# Reading substitutions in a minibinder for a KTSC domain protein

The target is a KTSC domain-containing protein from Eubacteriales.

Target sequence: MLNETVRHIKYGLGKVAEVDQNHIWVSFSGEAGTKLFLYPDAFERFLSFESQGLQEEALSALAAAGAKKKEEEAMRLFRYKVYEAQRKREQSELLKRRRKAAREKAVREKMPREKAMAEHGGMISVEGQVK

Starting minibinder: SKSLEEILLEIVRAVKATDDPRRKLRLVRELVEHVLREVRRRDISEEARRELERALRELRREVREAKKMPGMAAELAQLILIGVQSVYMELEAQ

This is the structural model for those sequences.
Amino acid sequence: MLNETVRHIKYGLGKVAEVDQNHIWVSFSGEAGTKLFLYPDAFERFLSFESQGLQEEALSALAAAGAKKKEEEAMRLFRYKVYEAQRKREQSELLKRRRKAAREKAVREKMPREKAMAEHGGMISVEGQVK
Amino acid sequence: SKSLEEILLEIVRAVKATDDPRRKLRLVRELVEHVLREVRRRDISEEARRELERALRELRREVREAKKMPGMAAELAQLILIGVQSVYMELEAQ
Repeated sequence: MLNETVRHIKYGLGKVAEVDQNHIWVSFSGEAGTKLFLYPDAFERFLSFESQGLQEEALSALAAAGAKKKEEEAMRLFRYKVYEAQRKREQSELLKRRRKAAREKAVREKMPREKAMAEHGGMISVEGQVK
Repeated sequence: SKSLEEILLEIVRAVKATDDPRRKLRLVRELVEHVLREVRRRDISEEARRELERALRELRREVREAKKMPGMAAELAQLILIGVQSVYMELEAQ
């Protein structure tokens, strides 16, 4: 693949300068310079090899990747929906706990106040004076 | 100063080099912002600009959502990075 000629729909002819697992670097003449592309994704619309064998290989890889991309996108969307549902459930459970805690707090605060009133003969002298 | 291509290469390499999902997401978000600035600067049609900006805003949103899912953050960062690179390839074809 290195030094093979590719055509870009805008930049024209270039040569493959570097390749890794899912990237291809192409060196174009003039001011465009060296550009990074996804392999095989770029061959859907942006790049084509001059070599028929390499072009057929890229298109075959693109077709295989296209089916995998659809599956990955669907899985990502599914995981996102599952996450949203879990977040909403956790929010609902948190609100239930806060309501329960608020009710229990109100009962505790009412109980000590009623007890204090009974101990002071029903007179609210301490807090009614507010000094 | 650094070209967008140089920044892209640095970020792609940095994402591969780190095992930290939070750092992956920060790097990917940084790339989204760099590409967005270039889309706004470049002399392209307003239709293309609107479409590319919309795609980048969606990718930015996906980064924010991925931060909320730490168990999936590294995988989501890789998928979002592919998305940003796809927008970059489209920008370079304008």

Every structure and outcome here is a computed prediction, not a laboratory measurement.

## 1. E62H and E90Q

In the starting binder, our reference until a variant beats it, E62 grazes target R76, while E90 forms a salt bridge with target R45 and rests against F46. Is E62H with E90Q a gain or a loss for binding?

A large predicted loss, with no reliable bound structure. Glutamine lacks the charge that pairs with target R45, a plausible cause, though E62H may contribute.

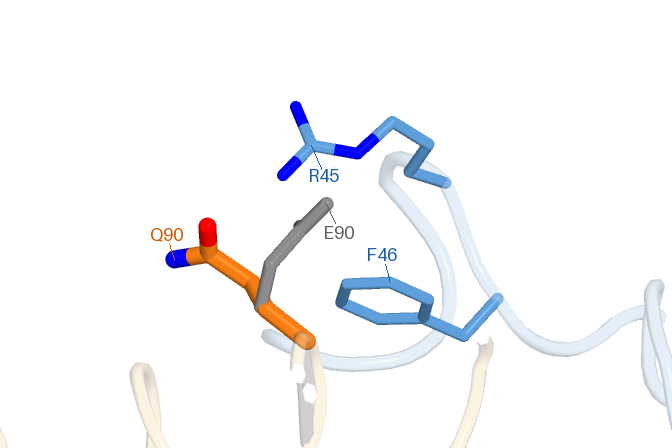
E90Q overlaid on the reference pose, with the old side chain gray, the new one orange, and target R45 and F46 blue. Only one of the repeated predictions is pictured each time, with dashes for its possible hydrogen bonds; a bond that most other predictions lack is treated as absent in the text.

## 2. K68E and E92W

Binder K68 contacts target Y83, near R87, while binder E92 hydrogen-bonds to target Y11 and pairs with K35. Does K68E with E92W outperform the reference?

No, it is predicted to underperform badly, and its placement is uncertain. Tryptophan cannot replace the salt bridge, which may matter more than the charge reversal at 68.

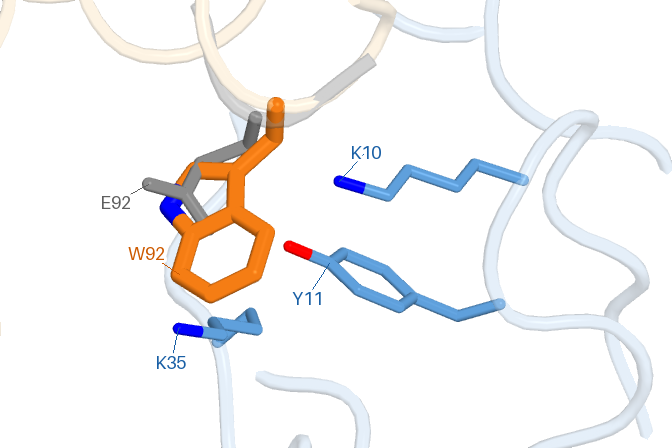
E92W overlaid on the reference pose, beside target K10, Y11 and K35.

## 3. K68G and L76V

Binder K68 meets target Y83 through packing and a backbone hydrogen bond, and binder L76 leans on target R76. What do K68G and L76V do to affinity?

Predicted affinity holds steady. G68 only skims target Y83 and V76 has no lasting partner, so the old contacts seem dispensable. Elsewhere, binder E5 trades its hydrogen bond to target L36 for a salt bridge with K35.

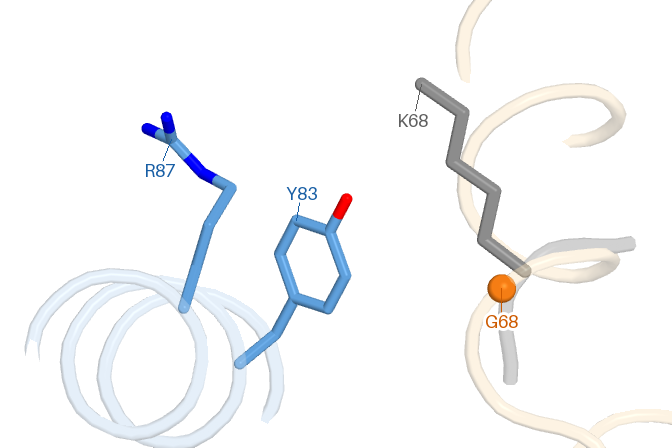
K68G beside target Y83 and R87.

## 4. Q85D and E90W

Binder Q85 hydrogen-bonds to target H23 and touches L38, while binder E90 engages target R45 and F46. True or false: Q85D with E90W strengthens binding?

False; modelled binding is far weaker, with no dependable pose. Placing a charge beside target L38, losing the bridge to R45, or both could be responsible.

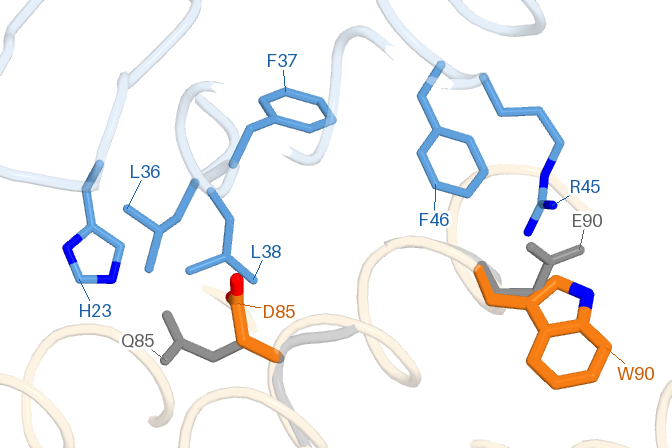
Q85D and E90W overlaid on the reference pose, near target H23, L38, R45 and F46.

## 5. R61I and E92W

Binder R61 brushes target Y80, and binder E92 holds target Y11 and K35. Would you call R61I with E92W a gain or a loss?

A heavy predicted loss, leaving the complex unresolved. Both variants containing E92W fare badly, which points to the glutamate's polar contacts without isolating them.

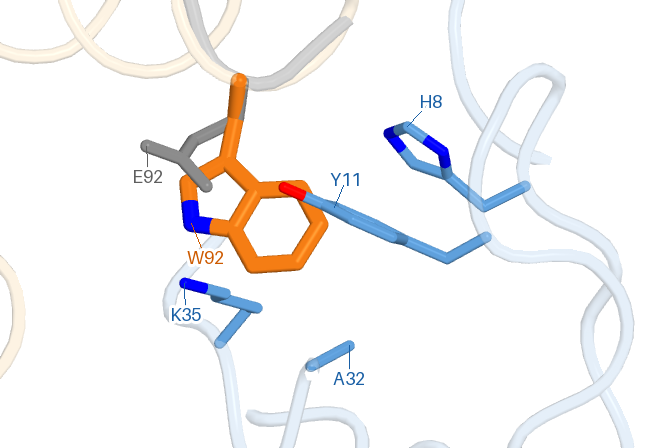
E92W overlaid on the reference pose, near target H8, Y11 and K35.

## 6. M89Y and E90I

Binder M89 nestles among target F37, L38, A42 and F46, and its neighbor E90 pairs with target R45. Is it correct that M89Y with E90I beats the reference?

No, it ranks far lower, and no convincing complex is predicted. Tyrosine may be too bulky for the pocket, and isoleucine cannot form the salt bridge.

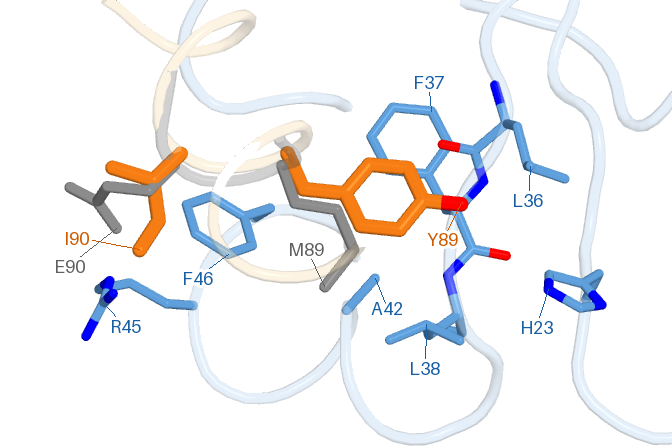
M89Y and E90I overlaid on the reference pose, near target F37, L38, A42, R45 and F46.

## 7. E5A and Q85I

Binder E5 touches target K35 and hydrogen-bonds to the L36 backbone, while binder Q85 contacts target H23 and L38. How do E5A and Q85I affect affinity?

They raise predicted affinity, and this variant becomes the reference. I85 packs against target L36 and L38, while A5 just reaches target W25 and T34. Binder Y88 also settles onto target L36, and binder R13 pairs with target E18. Isoleucine probably suits this nonpolar strand surface, though the two substitutions cannot be credited separately.

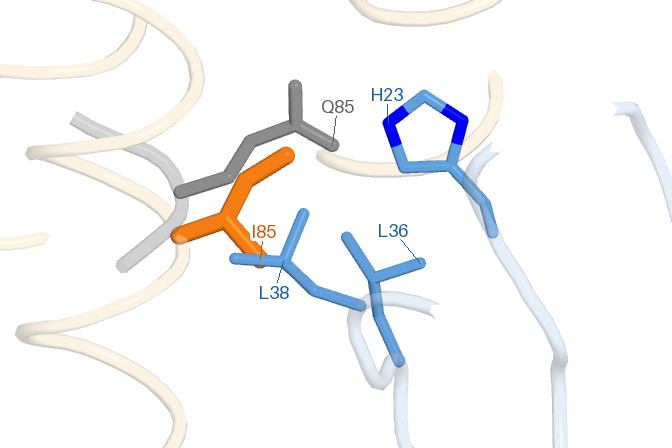
Q85I beside target H23, L36 and L38.

## 8. L9F and L31A

Binder L9 lies against target W25, while binder L31, in helix 2, has no regular target contact. True or false: L9F with L31A strengthens binding?

True, predicted binding improves, and both substitutions carry forward. F9 stays on target W25, and A31 remains unengaged. Binder A5 gains target K35 as binder L8 loses target L36. Aromatic packing may help, but so might an indirect effect of L31A on the fold.

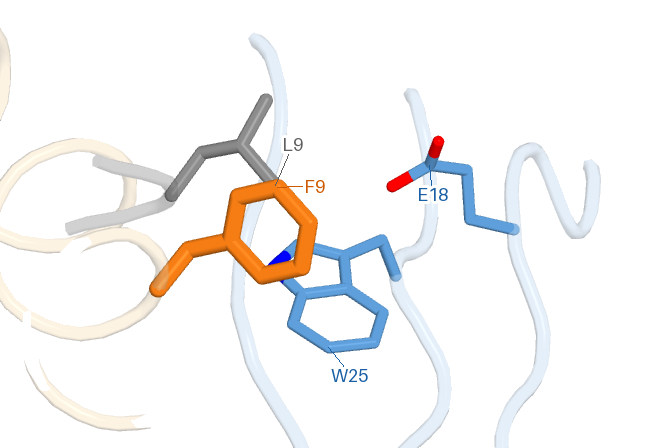
L9F beside target E18 and W25.

## 9. K68Y and L76E

Binder K68 now lacks a steady partner, and binder L76 rests on target R76. Is K68Y with L76E a gain or a loss, in your view?

A predicted loss. Yet Y68 packs against target R87, E76 forms a salt bridge with target R76, and binder V12 reaches target W25, although binder A5 leaves target K35. These contacts do not readily explain the decline.

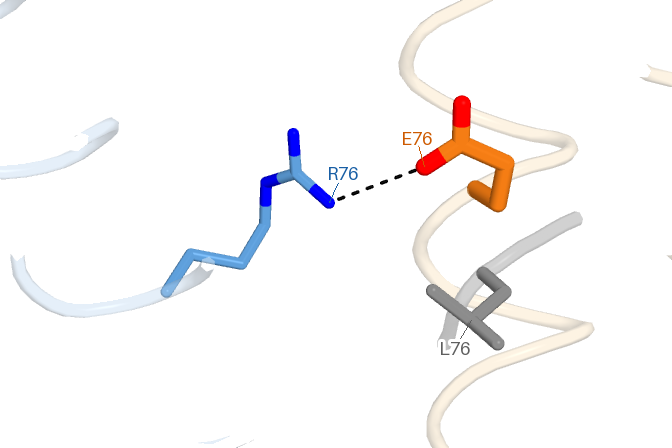
L76E beside target R76, with the reference overlaid on the variant's pose.

## 10. A66I and M89L

Binder A66 makes no lasting target contact, while M89 fills the pocket of target F37, L38, A42 and F46. Does A66I with M89L outperform the reference?

No, it falls far short in the prediction, with no trustworthy pose. Branched leucine may fit poorly where flexible methionine sits, or A66I may crowd the binder's own helices.

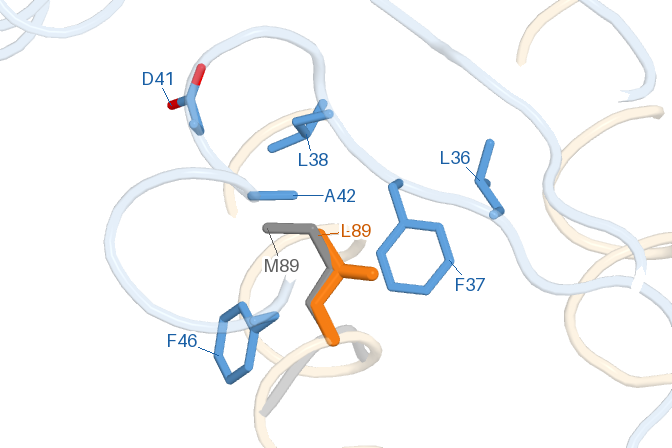
M89L overlaid on the reference pose, among target F37, L38, A42 and F46.

## 11. F9T and L79N

Binder F9 contacts target W25, and binder L79 lies against target E72 and R76. What do F9T and L79N do to affinity?

They raise computed affinity, giving a new reference. T9 keeps the packing against target W25 and adds a hydrogen bond to it. N79 only grazes target R76, and binder A5 loses target K35. The new bond may explain the gain, though a polar residue at 79 could also suit its charged surroundings.

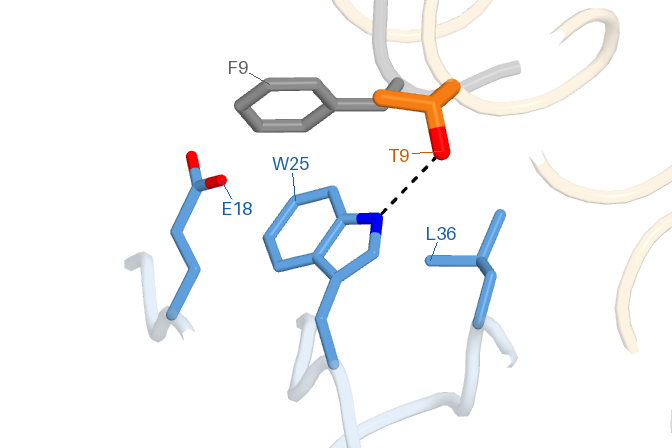
F9T beside target E18, W25 and L36.

## 12. V12F and Y88W

Binder V12 sits against target H23, and binder Y88 against target L36. True or false: V12F with Y88W strengthens binding?

False; predicted binding weakens. F12 spreads across target D20, H23 and W25, and W88 hydrogen-bonds to the target L36 backbone. Despite further new contacts, binder E90 leaves target F46 and binder R42 nears the like-charged target K10. The larger rings may shift the binder unfavorably.

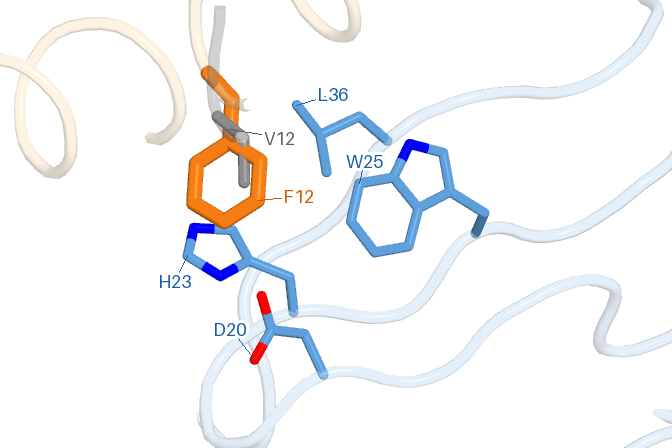
V12F beside target D20, H23, W25 and L36.

## 13. P70I and M89L

Binder P70, at the start of helix 4, brushes target Y83, and binder M89 occupies the pocket by target F37 and F46. Is P70I with M89L a gain or a loss?

A large computed loss, with no settled binding mode. M89L has now fared badly alongside two different substitutions, suggesting that the pocket selects for shape as well as hydrophobicity.

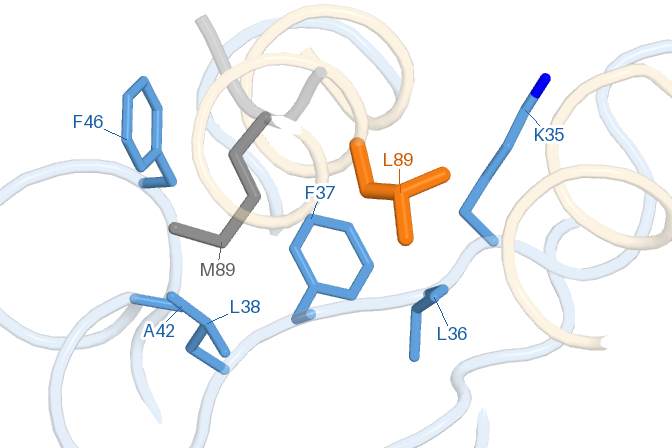
M89L overlaid on the reference pose, near target F37, L38, A42 and F46.

## 14. G71Y and N79D

Binder G71 and N79 lightly contact target Y83 and R76, respectively. Is it fair to say that G71Y with N79D outperforms the reference?

No, predicted performance is on par. Y71 packs against target Y83, while target R76 gains a salt bridge from D79 and packing from binder M72. Extra contacts with this target helix seem to add little.

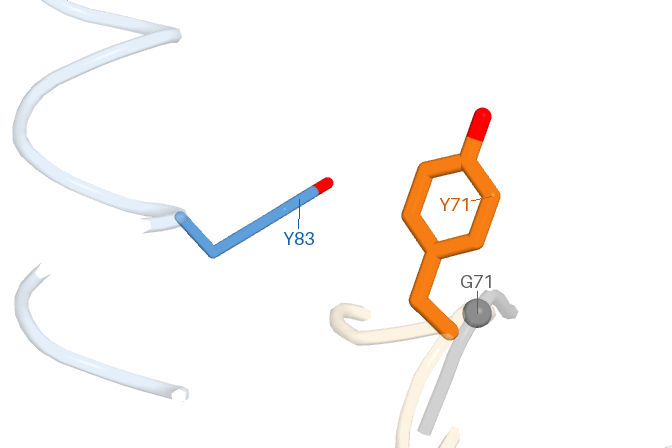
G71Y beside target Y83.

## 15. R13L and M69S

Binder R13 pairs with target E18, and binder M69, in a loop, lies against target Y80 and Y83. What happens to affinity with R13L and M69S?

Predicted affinity drops sharply, and the binder cannot be placed with confidence. The variant gives up both a positive charge and a long nonpolar side chain, and either could account for the result.

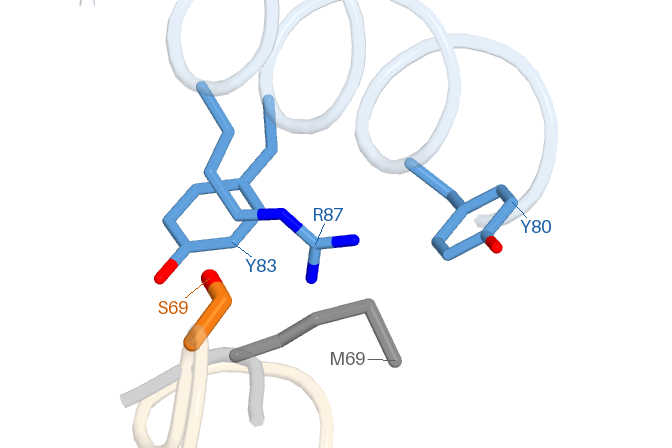
M69S overlaid on the reference pose, near target Y80, Y83 and R87.

## 16. R42Y and L76F

Binder R42 skims target Y11, and binder L76 now only grazes target R76. True or false: R42Y with L76F strengthens binding?

False; modelled binding is essentially unchanged. F76 packs against target R76, while Y42 finds no steady partner. Both positions may be peripheral, or their effects may cancel.

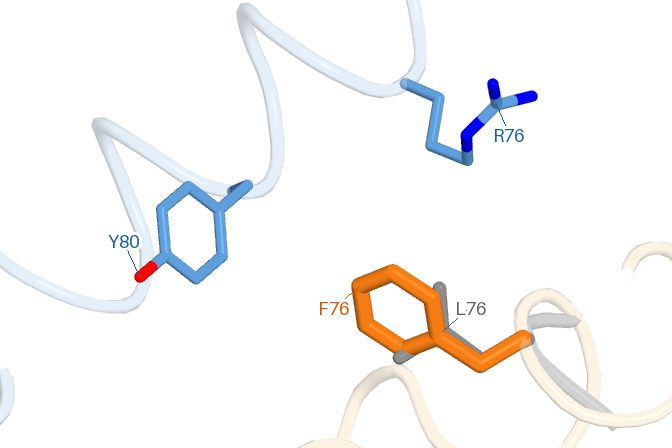
L76F beside target R76 and Y80.

## 17. R13K and G71R

Binder R13 forms a salt bridge with target E18, and binder G71 just reaches target Y83. Would you judge R13K with G71R a gain or a loss?

Seemingly neither; the prediction is a wash. K13 keeps the bridge and also touches target W25, while R71 makes no lasting contact. Lysine appears to supply the charge adequately.

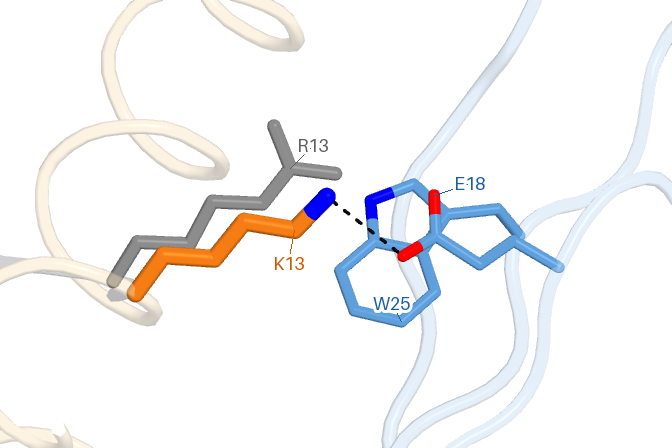
R13K beside target E18 and W25.

## 18. T9Y and M89K

Binder T9 packs against and hydrogen-bonds to target W25, while binder M89 sits among target F37, L38, A42 and F46. Does T9Y with M89K beat the reference?

No, it is predicted to do far worse, with no reliable pose. Burying lysine's charge in a nonpolar pocket is probably costly, although T9Y also removes the threonine that bonds to target W25.

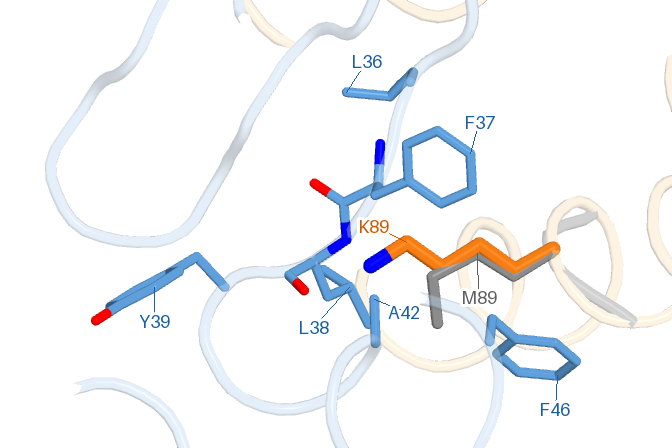
M89K overlaid on the reference pose, among target F37, L38, A42 and F46.

## 19. R13K and Q94R

Binder R13 pairs with target E18, and the binder's terminal Q94 makes a backbone hydrogen bond to target K10. What do R13K and Q94R do to affinity?

Nothing meaningful, according to the prediction. K13 again preserves the salt bridge, while R94 only brushes target K10, suggesting that the terminal hydrogen bond matters little.

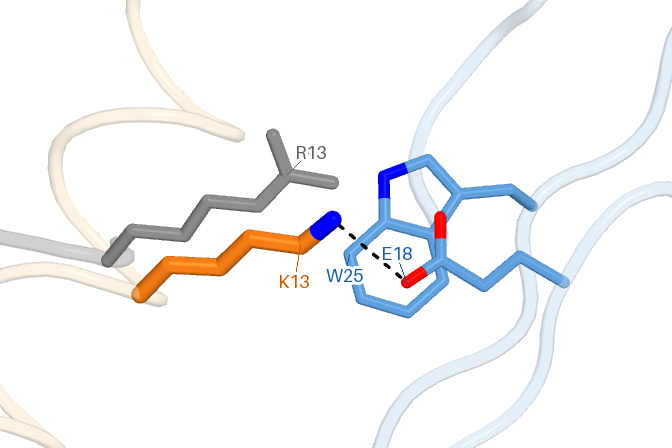
R13K near target E18 and W25.

## What the predictions favor

The best design is variant 11, which carries E5A, L9T, L31A, L79N and Q85I and is predicted to bind far better than the start.

Its sequence: SKSLAEILTEIVRAVKATDDPRRKLRLVREAVEHVLREVRRRDISEEARRELERALRELRREVREAKKMPGMAAELAQNILIGVISVYMELEAQ

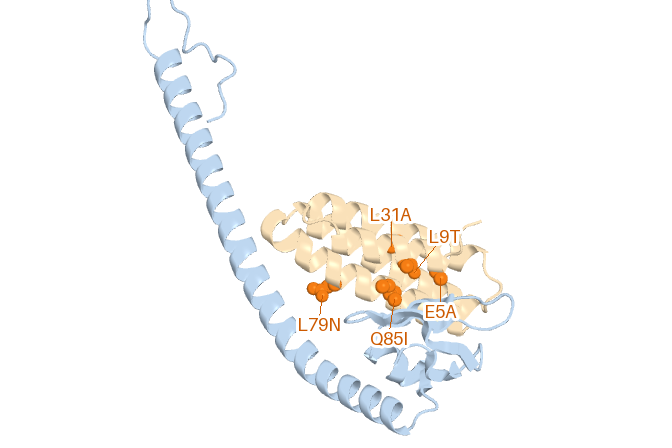
The whole final complex, with the target pale blue, the binder pale orange, and side chains that differ from the start as orange spheres.

Because substitutions come in pairs, the preference at each position is an inference. Binder helix 4 appears to carry the interface. The predictions favor methionine at 89 for the pocket of target F37, L38, A42 and F46, supported by nonpolar packing from binder I85, Y88 and A93. They also favor glutamates on either side, at 90 for target R45 and at 92 for target Y11 and K35.

On binder helix 1, they favor threonine at 9 against target W25, compact valine at 12, and arginine or lysine at 13 opposite target E18. Binder M69, against target Y80 and Y83, also seems worth keeping.

They disfavor leucine, tyrosine or lysine at 89, removing the charge at 90 or 92, and enlarging 12 and 88 together. Adding contacts with target R76, Y83 or R87 brings no predicted benefit in these variants, even when the new contact is a salt bridge.